The target is a YciI family protein from Runella.

Target sequence: MLYVIHAYDYTDAEALERRMTARPHHLEGAKTLKENGNFVMGGALLDPEGKMIGSMMVVDFDTEDQMNQWLHNDPYVTGKVWERIDAKPFRKADV

Starting antibody Fv, with each chain numbered sequentially: VH: EVQLVESGGGLVQPGGSLRLSCAASGFTLSNYPMSWVRQAPGKGLEWVSVILFFGITHYADSVKGRFTISRHNSKNTLYLQMNSLRAEDTAVYYCARKLISSIVWGQGTTVTVSS VL: DIVMTQSPSFLSASVGDRVTITCRASQGVNRFHLAWYQQKPGKAPKLLIYAATNLKSGVPSRFSGSGSGTEFTLTISSLQPEDFATYYCQQEDKQFRSTFGQGTKLEIK

Predicted complex (target, then binder):
């Protein structure tokens, strides 16, 4: 099952510092997801000025419980980078 | 199976020191945020400390400067070094692995600070 | 630190009653890091509700959570004998500091 995740960063004065601290570990986690076949795509959400305001990921897990076990331990979650997270089951359009 | 087992509690005099241990099994401890939470007899829950991924630590104001959270990765064990103990530190101490939607607790270990 | 104040601190109720417990924060808290726990004597707390409104797997549907900002509620729609326990709210802030409410003891009338 595919899942689409939209996550939005905290906006406080220290939010960018937390993101930069967690980022190497977040990227290492994404490499592990890719090696395990769980990563489809992902990247930063930007405001109109090109500033990072969040993240989007599409991931593939056999169960929602497996997806949540990964998601809730992502360094951006445990490191207080993402303030709000929305995860939904997802189906790619056949085009 | 994910499991946490605390040890090292006991009776100690005011001003004394004690080190609590929390042995983890079924997961790699250093990949998760790990916490200590305590509960004084007949009282509510009080968060004590957390160690995050990367090893960054945070403490409740009531214990800052006296307690140190740490881990030993090859032993898969969390520690709480408690110095300058006071009577109000008397409690059951739990280690926990807490995420947004889940928590794993140990059974708790009792610390009594008394003359 | 963000102070979490529960009301009531003590509640006596009968099986079948509807119960509401409130938790008020001294400043706004992120609802995604707001949790409710149940604790019975001699046992570690049990997670009931996470992210203010989400029912933990295996928790009966008579439990529900609501709220945002500074005020949150736990509701038990029809009390059962196994629900007599102490209940705690908890928040975790962006400085990685956590605080619990003082607890609400729910006893059989």
């Amino acid at each position: 099952m595919l899942y689409v995740i939209h996550a939005y960063d905290y906006t406080d004065a220290e939010a960018l510092e937390r993101r930069m601290t967690a980022r190497p570990h977040h990227l290492e986690g994404a490499k592990t997801l890719k090696e395990n076949g769980n990563f489809v795509m992902g990247g930063a959400l930007l405001d109109p000025e090109g500033k990072m305001i969040g993240s989007m990921m599409v991931v593939d897990f056999d169960t929602e419980d497996q997806m949540n076990q990964w998601l809730h331990n992502d360094p951006y979650v445990t490191g207080k980078v993402w303030e709000r997270i929305d995860a939904k089951p997802f189906r790619k359009a056949d085009v | 199976e994910v499991q946490l087992v605390e040890s090292g509690g006991g009776l100690v005099q005011p001003g004394g020191s004690l080190r609590l241990s929390c042995a983890a099994s079924g997961f790699t401890l250093s990949n998760y945020p790990m916490s200590w939470v305590r509960q004084a007899p007949g009282k509510g829950l009080e968060w004590v400390s957390v160690i995050l991924f990367f090893g960054i630590t945070h403490y409740a104001d009531s214990v800052k400067g006296r307690f140190t959270i740490s881990r030993h990765n090859s032993k898969n064990t969390l520690y709480l070094q408690m110095n300058s103990l006071r009577a109000e530190d008397t409690a059951v101490y739990y280690c926990a692995r807490k995420l947004i939607s889940s928590i794993v607790w140990g059974q708790g270990t009792t610390v009594t600070v008394s003359s | 630190d963000i102070v979490m104040t529960q009301s009531p601190s003590f509640l006596s109720a009968s099986v079948g009653d509807r119960v509401t417990i409130t938790c008020r924060a001294s400043q706004g808290v992120n609802r995604f890091h707001l949790a409710w726990y149940q604790q019975k004597p001699g046992k570690a707390p049990k997670l009931l509700i996470y992210a203010a409104t989400n029912l933990k797997s295996g928790v009966p549907s008579r439990f529900s959570g609501s709220g945002s900002g500074t005020e949150f509620t736990l509701t038990i729609s029809s009390l059962q004998p196994e629900d007599f326990a102490t209940y705690y709210c908890q928040q975790e802030d962006k400085q990685f500091r956590s605080t619990f409410g003082q607890g609400t003891k729910l006893e059989i009338k």

The structures and outcomes described here are a model's predictions, and none has been measured.

## Candidate 1

What happens with VH F54L + VL E92S?

Result: Predicted binding falls sharply, and the model cannot place the antibody reliably. In the starting design, VH F54 rests against target helix residues T21, A22 and H25, while VL E92 forms a salt bridge with target K80. Leucine offers less surface and serine has no charge, so either could be responsible.

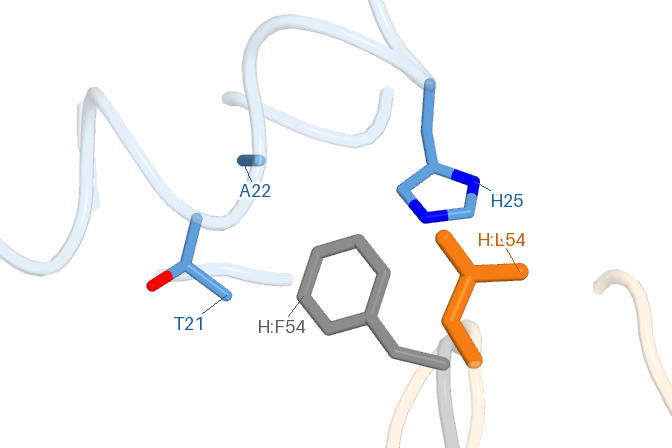
VH F54L overlaid on the earlier pose near target T21, A22 and H25, with the old side chain gray, the new one orange and target residues blue. In every panel, a dashed line is a polar contact in that particular model; the description keeps to bonds found in a majority of the models.

## Candidate 2

How does VH F53M + VL H33T fare?

Result: Predicted binding is reduced. The pose shifts, and VH M53 meets target G79 instead of H25, P75 and T78, which the phenylalanine covered. VL T33 loses the histidine's hydrogen bond to target K80, perhaps because it is too short.

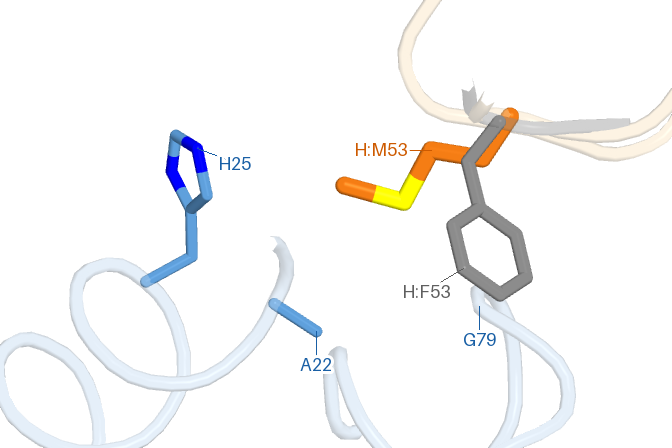
VH F53M near target A22, H25 and G79, with the old binder overlaid on the new pose.

## Candidate 3

What does VH F53Y + VL F32P do?

Result: Predicted binding drops steeply, leaving no dependable pose. Tyrosine adds a hydroxyl where VH F53 fits against the target's helices. VL F32 only grazes target E83 and I85, but proline could reshape its loop, CDR-L1.

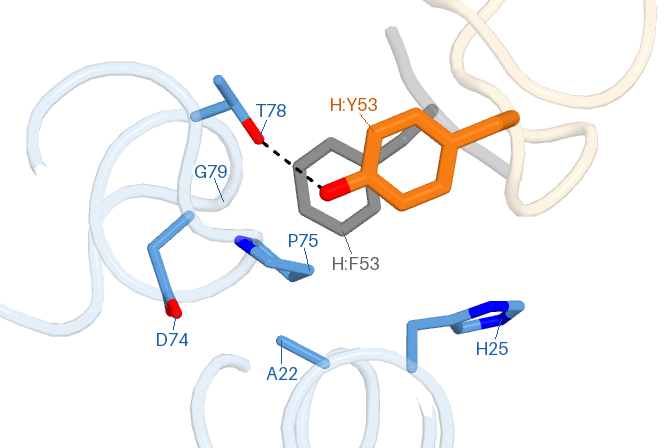
VH F53Y near target H25, P75 and T78.

## Candidate 4

What about VH F53Q + VL K94E?

Result: Predicted binding is reduced, and the pose is uncertain. Glutamine replaces the VH F53 ring with a polar group. VL K94 lies against target Y10 and D12, so reversing its charge may repel that aspartate.

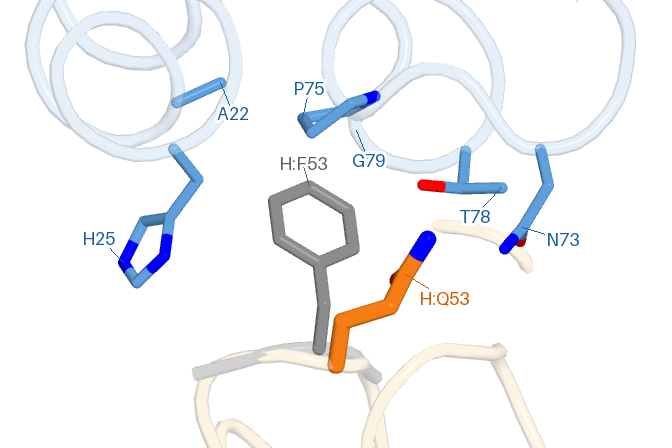
VH F53Q overlaid on the earlier pose near target H25, P75 and T78.

## Candidate 5

How does VL Q95E + F96L affect binding?

Result: There is a large predicted loss, with no trustworthy pose. VL Q95 has no lasting target contact, whereas VL F96 lies across target R18, G79 and K80. A flat ring may suit those long, basic side chains better than leucine does.

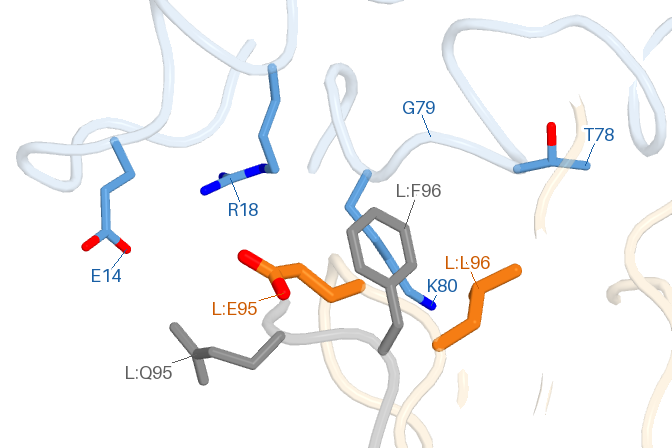
VL Q95E + F96L overlaid on the earlier pose near target R18, G79 and K80.

## Candidate 6

What follows from VH Y32F + F53L?

Result: Predicted binding is reduced, and the antibody's placement is unclear. VH Y32, which contacts target N73, loses its hydroxyl. VH 53 stays hydrophobic but loses its ring, hinting that shape matters there too.

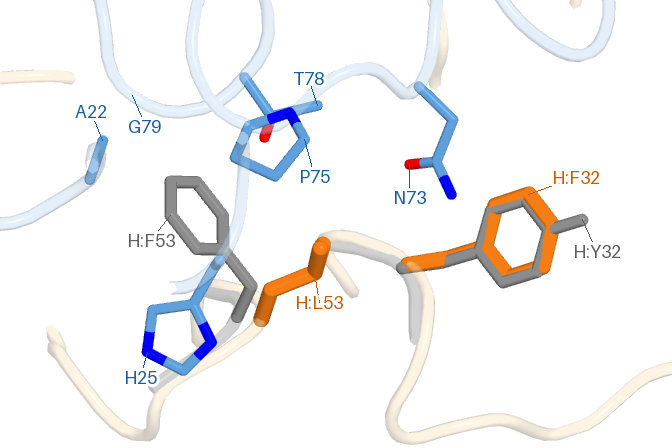
VH Y32F + F53L overlaid on the earlier pose near target H25, N73, P75 and T78.

## Candidate 7

What happens with VH P33N + K98L?

Result: Predicted binding improves, and this becomes the working design. VH P33 simply rested on target T78; asparagine hydrogen-bonds to that residue's backbone, which proline's side chain cannot do. VH 98 makes no stable contact before or after, though an indirect role is possible. Elsewhere, VH S102 and VL N54 gain hydrogen bonds to target N73 and H72 respectively, while VH L99 and I100 lose packing.

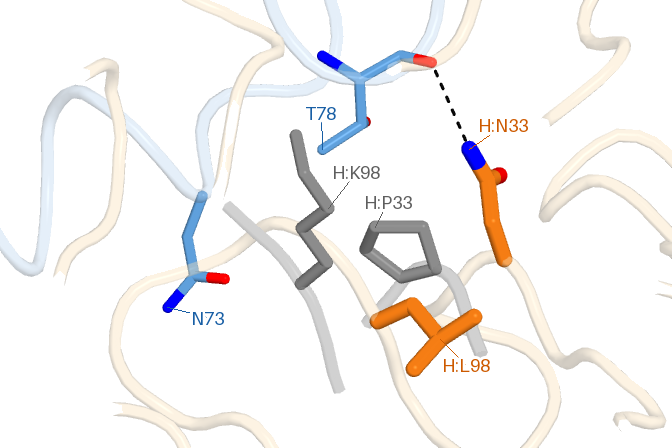
VH P33N + K98L with target N73 and T78.

## Candidate 8

How does VL N30D + K94Q fare?

Result: Predicted binding is greatly reduced. VL D30 keeps the hydrogen bond to target Y10 but loses the one to the E83 backbone, plausibly because aspartate lacks asparagine's donor group. Neutral VL Q94 still touches Y10 but gives up the salt bridge that lysine makes with target D12 in the working design.

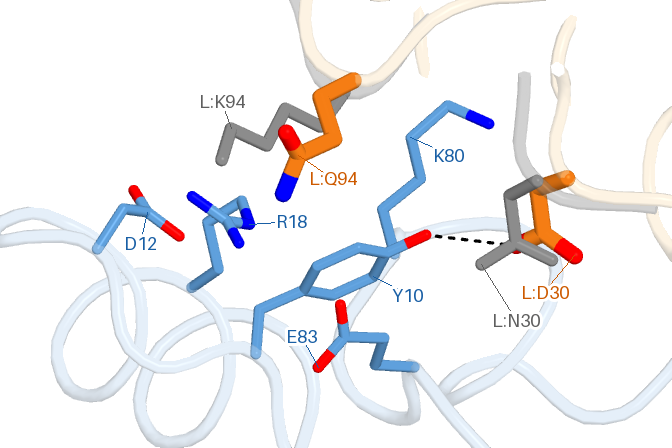
VL N30D + K94Q near target Y10, D12 and E83.

## Candidate 9

What does VH F54Y + VL F96L do?

Result: Predicted binding falls sharply, and no reliable pose emerges. VH F54, now contacting only target T21, gains a hydroxyl. As in candidate 5, VL F96 loses the ring that covers target R18, G79 and K80, making this shared mutation the likelier cause.

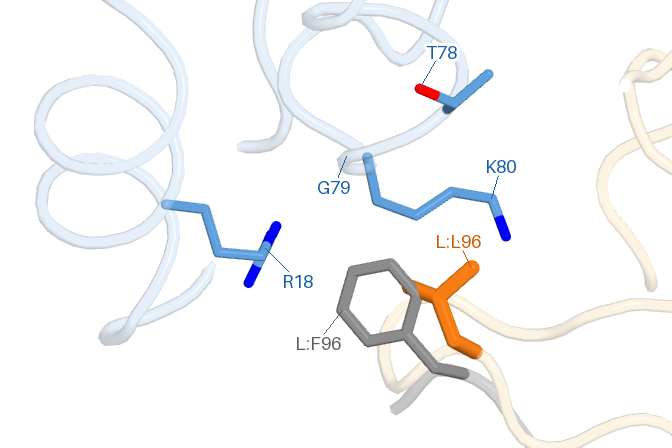
VL F96L near target R18, G79 and K80.

## Candidate 10

What about VH S101R + VL K94Q?

Result: This pair brings a large reduction in predicted binding. VH R101 keeps serine's contact with target Q69 and adds a salt bridge to D65, but neighboring VH S102 loses its hydrogen bond to target N73. VL Q94 trades the salt bridge with target D12 for a hydrogen bond. A new charge pair evidently does not guarantee a net gain.

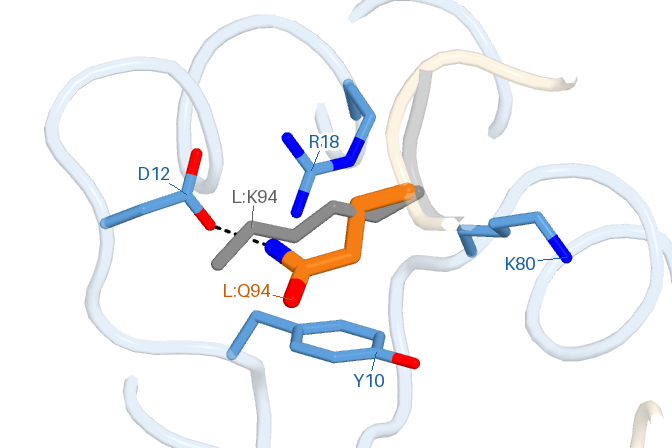
VL K94Q near target Y10, D12, R18 and K80.

## Candidate 11

How does VH Y32I + F54S affect binding?

Result: Predicted binding is improved, so both mutations join the working design. VH 32 has no persistent contact before or after, and VH S54 only brushes target T21 and H25, so a ring appears dispensable at 54. VH R97 gains a hydrogen bond to target N73, while VH S102 and VL N54 lose theirs. These contacts do not clearly explain the gain.

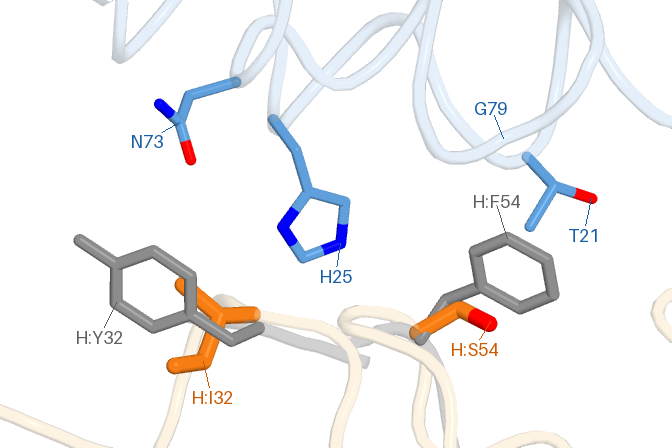
VH Y32I + F54S near target T21, H25 and N73.

## Candidate 12

What follows from VL F32P + F96L?

Result: Predicted binding drops steeply, without a credible pose. Both mutations remove contacting rings: VL F32 now lies on target strand residues R84 and I85, and VL F96 on R18, G79 and K80. Each has appeared in an earlier loss, but never alone.

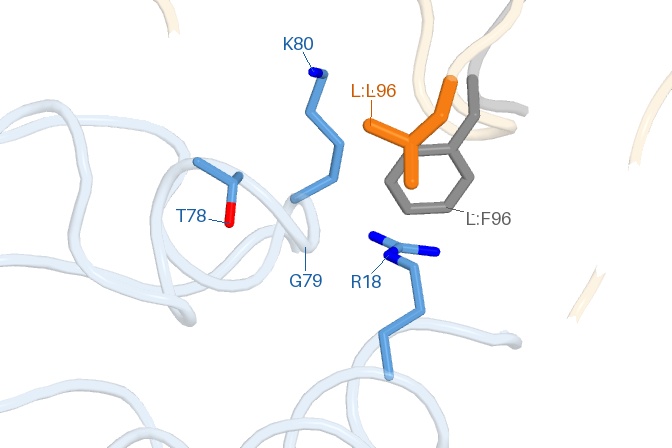
VL F96L near target R18, G79 and K80.

## Candidate 13

What happens with VH N31T + VL N30W?

Result: Predicted binding is much weaker. VH 31 loses only a glancing contact with target H25. VL W30 presses against target Y10 and E83 but makes neither of asparagine's hydrogen bonds, suggesting that bulk is a poor substitute for them.

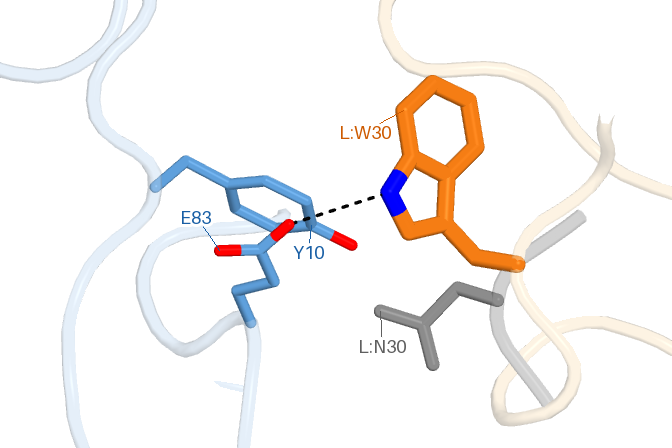
VL N30W near target Y10 and E83.

## Candidate 14

How does VH N33V + VL F96W fare?

Result: The model predicts a large reduction in binding. VH V33 has no polar side chain to bond with the target T78 backbone. The larger VL W96 still covers target R18, G79 and K80, but the pose shifts and VH F53 leaves target A22, H25 and P75. Either mutation could drive that movement.

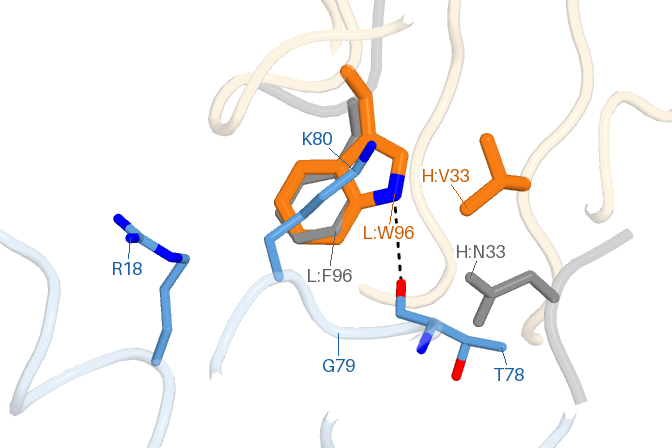
VH N33V + VL F96W near target R18, T78, G79 and K80.

## Candidate 15

What does VH F53S + VL K94A do?

Result: Predicted binding is greatly reduced. Small VH S53 loses the ring's contacts with target A22, H25, P75, T78 and G79. VL A94 keeps touching target Y10 but cannot pair with D12. The hydrogen bonds from VH N33 and R97 also disappear.

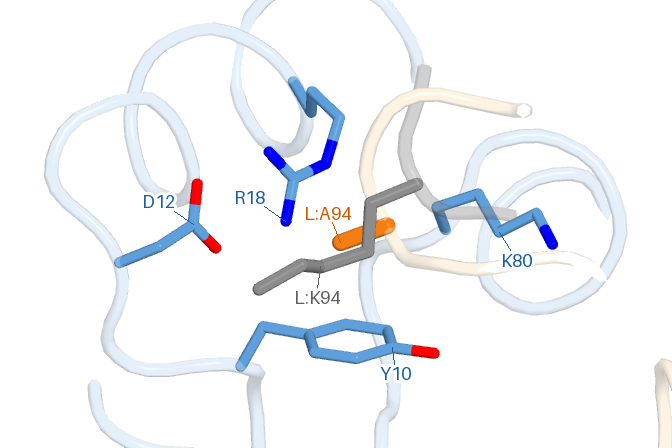
VL K94A near target Y10 and D12.

## Candidate 16

What about VH I56N + I103S?

Result: Predicted binding improves, and both mutations are kept. Each makes a hydrophobic position polar without adding contact: VH 56 still skims target T21, and VH 103 has no stable partner. However, VH S101 and S102 gain hydrogen bonds to target N73, and S101 packs against Q69. The benefit may be indirect, through the shape of CDR-H3.

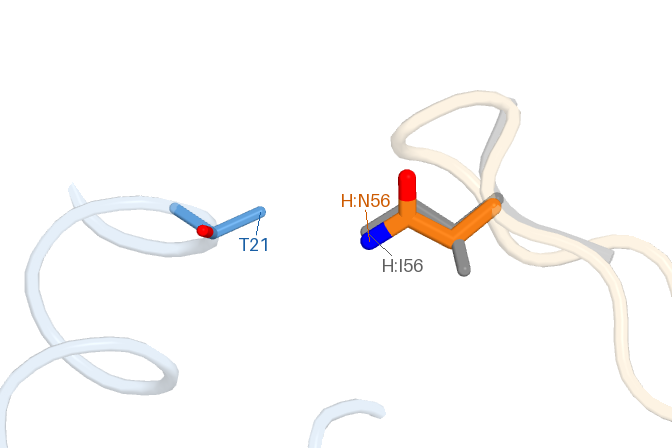
VH I56N near target T21.

## What the predictions favor

Candidate 16 is the best design, with a confidently modelled interface and much better predicted binding than the start. It carries VH Y32I + P33N + F54S + I56N + K98L + I103S.

Final sequence: VH: EVQLVESGGGLVQPGGSLRLSCAASGFTLSNINMSWVRQAPGKGLEWVSVILFSGNTHYADSVKGRFTISRHNSKNTLYLQMNSLRAEDTAVYYCARLLISSSVWGQGTTVTVSS VL: DIVMTQSPSFLSASVGDRVTITCRASQGVNRFHLAWYQQKPGKAPKLLIYAATNLKSGVPSRFSGSGSGTEFTLTISSLQPEDFATYYCQQEDKQFRSTFGQGTKLEIK

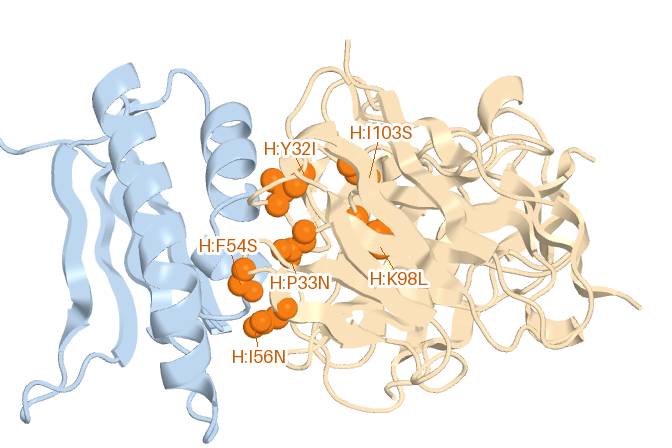
The final complex, with the target pale blue, the binder pale orange and mutated side chains as orange spheres.

Because mutations came in pairs, each position's role remains an inference. The predictions favor phenylalanine at VH 53, against target A22, H25, P75, T78 and G79, and at VL 96, against target R18, G79 and K80. Every candidate replacing either ring lost ground, even with another aromatic. VL F32 adds packing on target H72, R84 and I85.

Around these rings, the model favors well-placed polar groups: VH N33 for the target T78 backbone, VL N30 for target Y10 and the E83 backbone, and VH R97, S101 and S102 for target N73. It also favors keeping VL E92 and H33 beside target K80, and lysine at VL 94 near target Y10 and D12, although that lysine's salt bridge is absent from the final model.

The changes to avoid, on these predictions, are swapping the rings at VH 53 and VL 96, replacing either bonding asparagine, removing the charge at VL 94 and putting proline at VL 32. There appears to be more freedom at VH 32, 54, 56, 98 and 103, which end up with little or no target contact.